# Shaping a nanobody against an oomycete HhH-GPD domain protein

An arginine on one of the target's helices offers a binder both a positive charge and a long side chain to lean against. The target is an HhH-GPD domain-containing protein from Oomycota, and the binder is a 114-residue nanobody. All structures and binding effects here are computed predictions, not laboratory measurements.

Target sequence: MATTLWGAADEAAWASAWASYDSVLASVQKSELAELDGWYLASFPPILRAREPEPFVQKQELQRLMEWKLKKGKWRPQLMKFVAGLGESDVEQASRDAFKRLKAGDLRAATEALCTLKGVGPATASAVLAAHDQSAPFMADEALEAIAGVIGPRKYTLPHFLSFAEQLRAKAEWLNEQRAANDDEKAGATEVWTAQRVQLCLYAAAHAGAAAAPVNKKTKAPSPAAKRQREKTTTPPSAKKKEKKVKDENAEEQDRPLRRSQRKRQSPTP

Starting nanobody: QVQLVESGGGLVQAGGSLRLSCAASGSKISRIDNGWYRQAPGKQRELVAAILIGGRIAYADSVKGRFTLSRDNAKNTVYLQMNSLKPEDTAVYYCNVFDGGNYWGQGTQVTVSS

Numbering runs sequentially along each chain rather than following an antibody scheme. The arginine is target R49, initially in a salt bridge with binder D33. Nearby, target L41, A42, P46 and A50 form a nonpolar surface that meets the binder's CDR2 and framework. Swaps always refer to the binder, and each mutant is built from and compared with the incumbent, the best design so far.

## 1. R31K/D33S/G54R/I57L

Taken as a set, R31K/D33S/G54R/I57L appears to disfavor binding strongly in the prediction, so the starting design stays. In the incumbent's CDR1, R31 rests against target V192 and D33 pairs with target R49; in CDR2, G54 and I57 only graze the target. The mutant yields no reliable pose. Serine cannot form D33's salt bridge, but no single swap can be blamed.

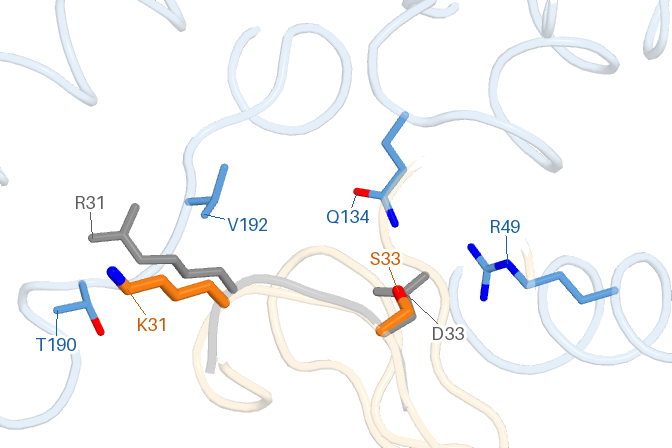
R31K and D33S laid onto the earlier pose near target R49, Q134, T190 and V192, with old side chains gray, new ones orange and target residues blue. Each close-up shows one of several predicted models, with close polar atoms joined by dashes; the text counts only contacts that most of the models share.

## 2. K28I/F98Y

With K28I/F98Y, the binder is predicted to outperform the incumbent, and both swaps carry forward. Position 28 in CDR1 has no lasting target contact before or after. In CDR3, F98 lies against target R49 and H132, whereas Y98 keeps R49 and lets H132 go. Elsewhere, binder L47 gains target I47 and binder R56 gains target Y21, though binder R31 nears the like-charged target R179. Aromatic rings suit arginine's flat end, but both residues offer one, and neither swap can be credited alone.

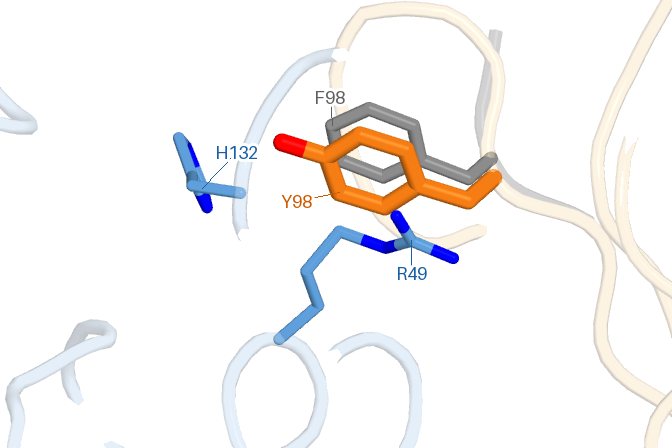
F98Y with target R49 and H132.

## 3. R56L

R56L — predicted call: better. In CDR2, R56 touches target Y21, L41 and A42 and forms salt bridges with target D22 and D37. Leucine gives up those bridges and, in a shifted pose, settles against target W18 and L41. Exposed salt bridges often earn little because water competes for the charges, so covering nonpolar surface is plausibly the better bargain. L56 joins the incumbent.

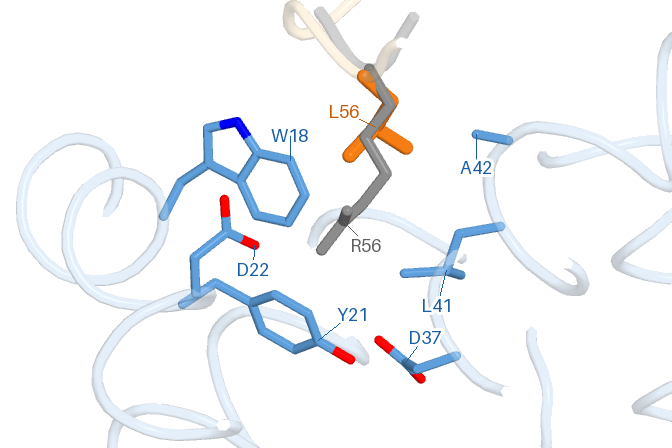
R56L among target W18, Y21, D22, D37, L41 and A42.

## 4. A58G

Let's talk about A58G. It is predicted to help binding, and it is kept. The CDR2 alanine sits against target A42 and S43, which glycine only brushes. As the pose shifts, binder Y59 gains a hydrogen bond from its backbone to target S43, and binder D61 gains a salt bridge with target R64. Removing a methyl group may let this stretch settle more comfortably against the helix.

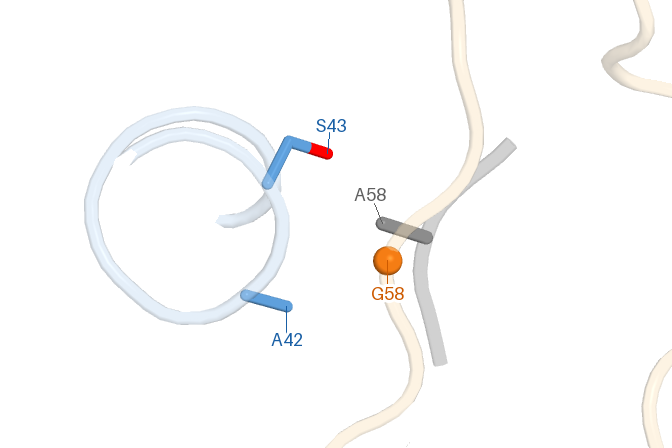
A58G beside target A42 and S43.

## 5. Y98K

Taken on its own, Y98K appears to disfavor binding in the model, so tyrosine stays. Lysine still lies along target R49, in a shifted pose, but it puts a positive charge beside another. Repulsion and the loss of the aromatic ring are both likely costs.

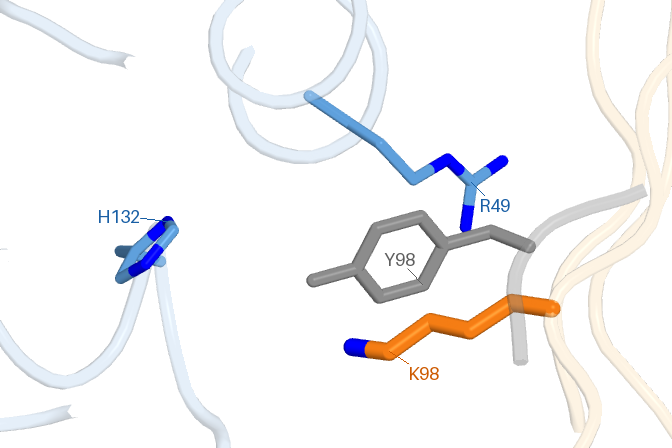
Y98K with target R49 and H132.

## 6. G54R/I57M

With G54R/I57M, the binder is predicted to underperform the incumbent, and both swaps are dropped. The backbone of G54 hydrogen-bonds to target W18. Arginine instead leans on W18 and forms a salt bridge with target D22, while position 57 skims target A42 as either residue. The pose moves, and binder L52 loses target P46. The new bridge may not repay the lost contacts, though the swaps are not separated.

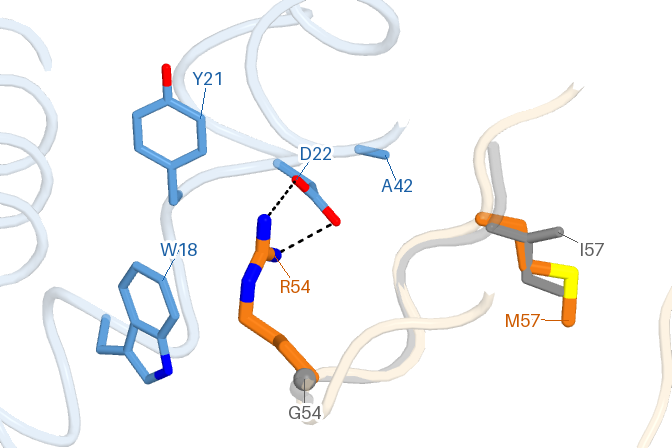
G54R and I57M near target W18, Y21, D22 and A42, with the old binder laid onto the new pose.

## 7. I53V

I53V — predicted call: no difference. In CDR2, I53 lightly touches target V192 and R197, and V53 makes a backbone hydrogen bond to R197. That bond brings no evident gain, so the incumbent keeps isoleucine.

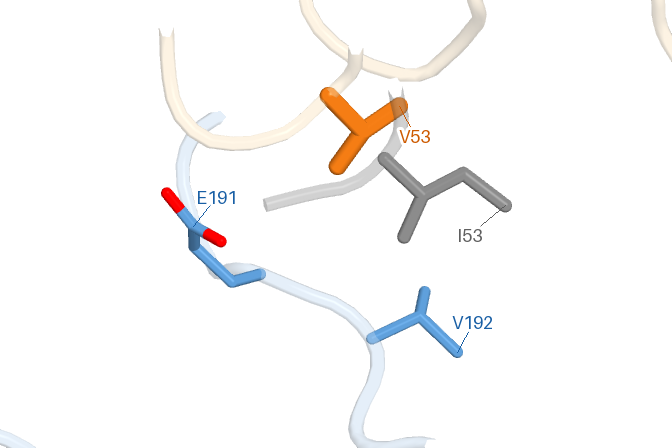
I53V near target E191 and V192.

## 8. I29L/I32H/N34T/G54T

Let's talk about I29L/I32H/N34T/G54T. The set is predicted to help binding, and all four swaps carry forward. The three CDR1 positions have no persistent target contact before or after. T54 preserves glycine's backbone hydrogen bond to target W18 and adds side-chain packing against it, with a shift in pose. That fit is one possible explanation, but the CDR1 swaps could also matter by reshaping their loop.

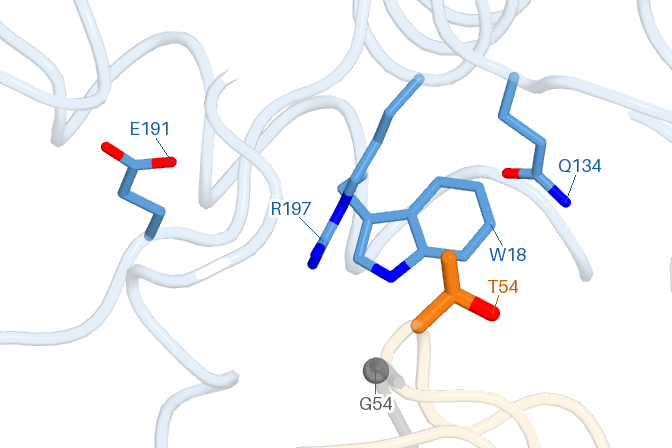
G54T with target W18, Q134, E191 and R197.

## 9. L52F

Taken on its own, L52F appears binding-neutral in the prediction, so leucine stays. Both CDR2 side chains cover target A42 and P46, and phenylalanine also reaches target P45. In the shifted pose, binder R31 and H32 gain hydrogen bonds to target T190, while binder D33 loses its packing against target R49. Gains and losses may cancel.

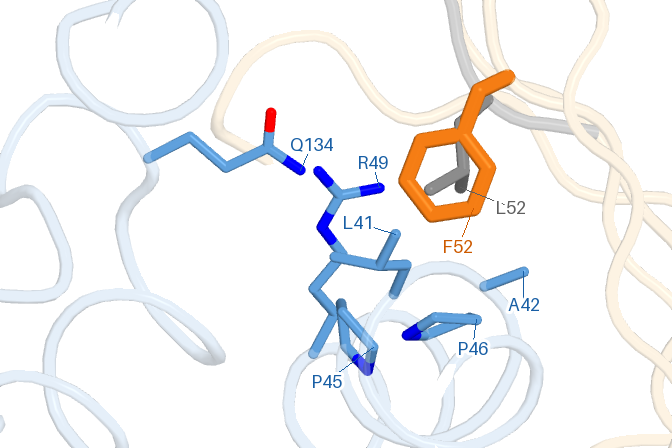
L52F among target L41, A42, P45, P46, R49 and Q134.

## 10. R31H/H32R/D33A/A50P

With R31H/H32R/D33A/A50P, the binder is predicted to fall far below the incumbent, which stands. Position 31 loses its slight contact with target A189 and T190, position 32 stays unengaged, and A33 abandons the salt bridge with target R49. Binder P50 still meets target P46, as alanine does.

The pose shifts, breaking the hydrogen bonds from binder Y37 to target P46 and binder Y59 to target S43, along with the bridge from binder D61 to target R64. The missing aspartate is one suspect; proline, which can distort a strand, is another.

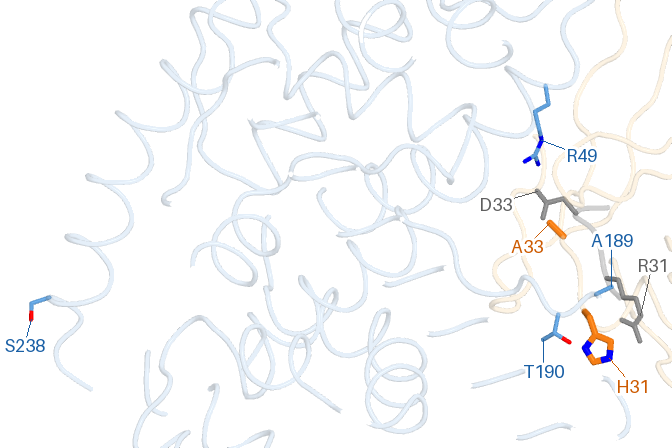
R31H and D33A near target R49, A189, T190 and S238.

## 11. H32E/I51V/L52D/G58V

H32E/I51V/L52D/G58V — predicted call: far worse. The incumbent stays, and no trustworthy pose emerges for the mutant. Binder H32 and I51 have no stable target contacts to lose. L52D, however, puts a charge where leucine covers target A42 and P46, and G58V adds bulk where even alanine fares worse than glycine. Either could contribute, but that remains inference.

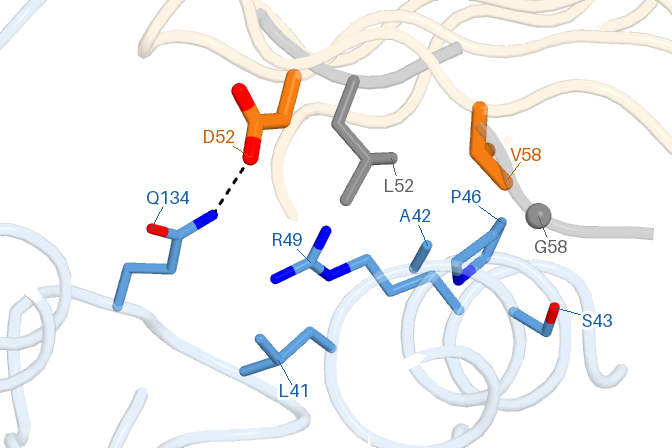
L52D and G58V with target L41, A42, S43, P46, R49 and Q134.

## 12. T54S

Let's talk about T54S. It is predicted to leave binding about the same, and threonine stays. Serine loses the packing and backbone hydrogen bond with target W18, making only glancing contact with target W18, R197 and R230. This cautions against crediting mutant 8's gain to threonine's fit against W18.

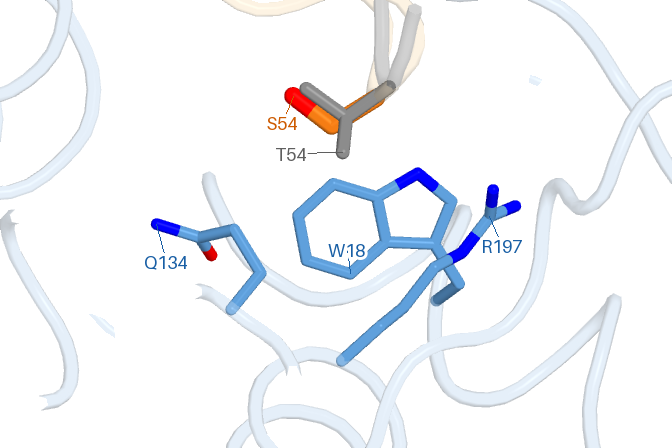
T54S with target W18, Q134 and R197.

## 13. R31K/D33F

Taken as a pair, R31K/D33F appears to disfavor binding in the model and is set aside. K31 loses arginine's faint contact with target A189 and T190. F33 leaves target R49 for target P46 as the pose shifts. The forfeited salt bridge is the likelier cost, although the lysine's share is unknown.

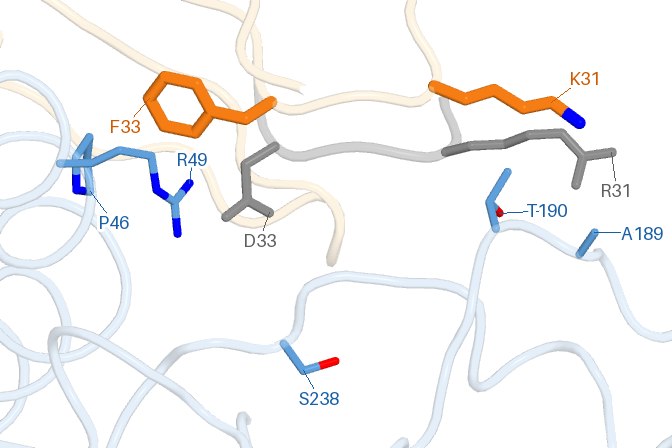
D33F and R31K near target P46, R49, A189, T190 and S238.

## 14. I28P/H32Y/I53V/D99K

With I28P/H32Y/I53V/D99K, the binder is predicted to perform like the incumbent, so none is adopted. Positions 28 and 32 in CDR1 and 99 in CDR3 stay unengaged. The pose shifts, and V53 meets target T190, where I53 has no consistent contact. Even a charge reversal seems tolerable away from the interface, at least in this combination.

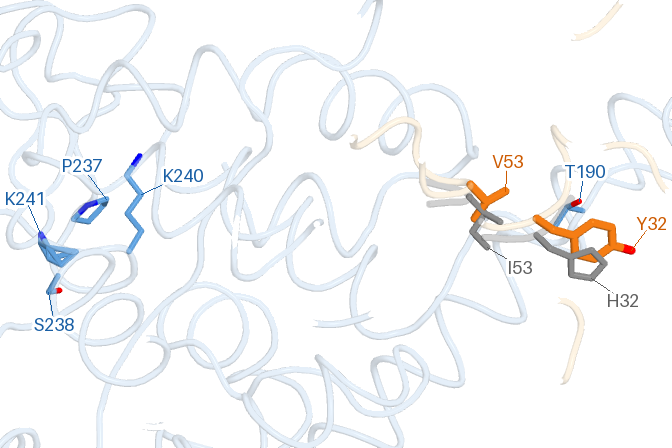
I53V and H32Y near target T190, P237, S238, K240 and K241.

## 15. D33L

D33L — predicted call: worse. Leucine, roughly aspartate's shape without its charge, still touches target R49 and adds target P46 in a shifted pose, but it cannot form the salt bridge. This lone swap suggests that the charge matters, consistent with the mutants carrying serine, alanine or phenylalanine here. D33 stays.

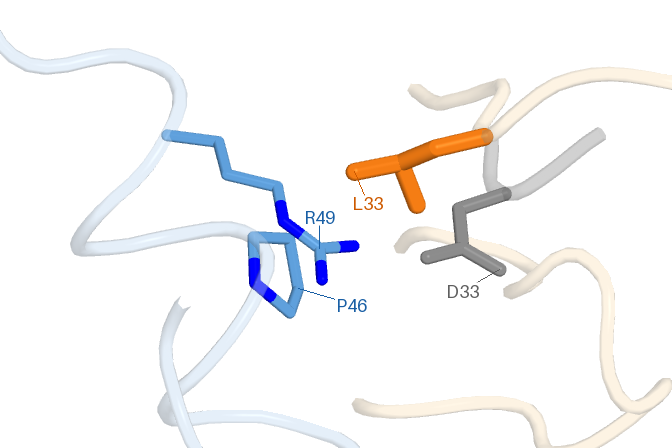
D33L with target P46 and R49.

## The resulting design

The overall best is mutant 8, carrying K28I/I29L/I32H/N34T/G54T/R56L/A58G/F98Y. It is predicted to bind far better than the start, with a confidently modelled interface.

Final nanobody: QVQLVESGGGLVQAGGSLRLSCAASGSILSRHDTGWYRQAPGKQRELVAAILITGLIGYADSVKGRFTLSRDNAKNTVYLQMNSLKPEDTAVYYCNVYDGGNYWGQGTQVTVSS

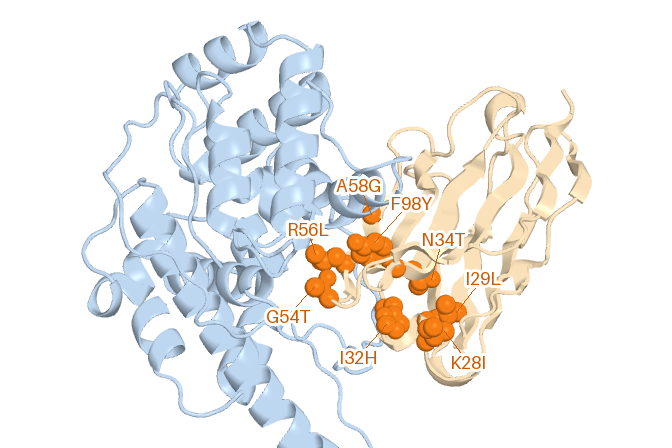
The final complex, with the target pale blue, the binder pale orange and side chains that differ from the start as orange spheres.

## What this target wants

Around target R49, the predictions favor aspartate at binder position 33 and an aromatic ring at 98, with binder N102 hydrogen-bonding to the arginine's backbone. Along the neighboring nonpolar surface, they favor leucine at binder 56 against target W18 and L41, leucine or phenylalanine at 52 over target A42 and P46, and glycine at 58. Small polar threonine and serine serve about equally at 54.

Binder Y37, L47, A50 and W104 complete the cover over target P46, I47 and A50. Binder Y59 hydrogen-bonds to target S43, and binder D61 and K64 pair with target R64 and E35, respectively. None of these is varied alone, so their individual worth is untested.

The predictions argue against removing the charge at 33, placing lysine at 98 or restoring arginine at 56. More tentatively, since these swaps come only in combinations, they disfavor proline at 50, aspartate at 52, arginine at 54 and valine at 58.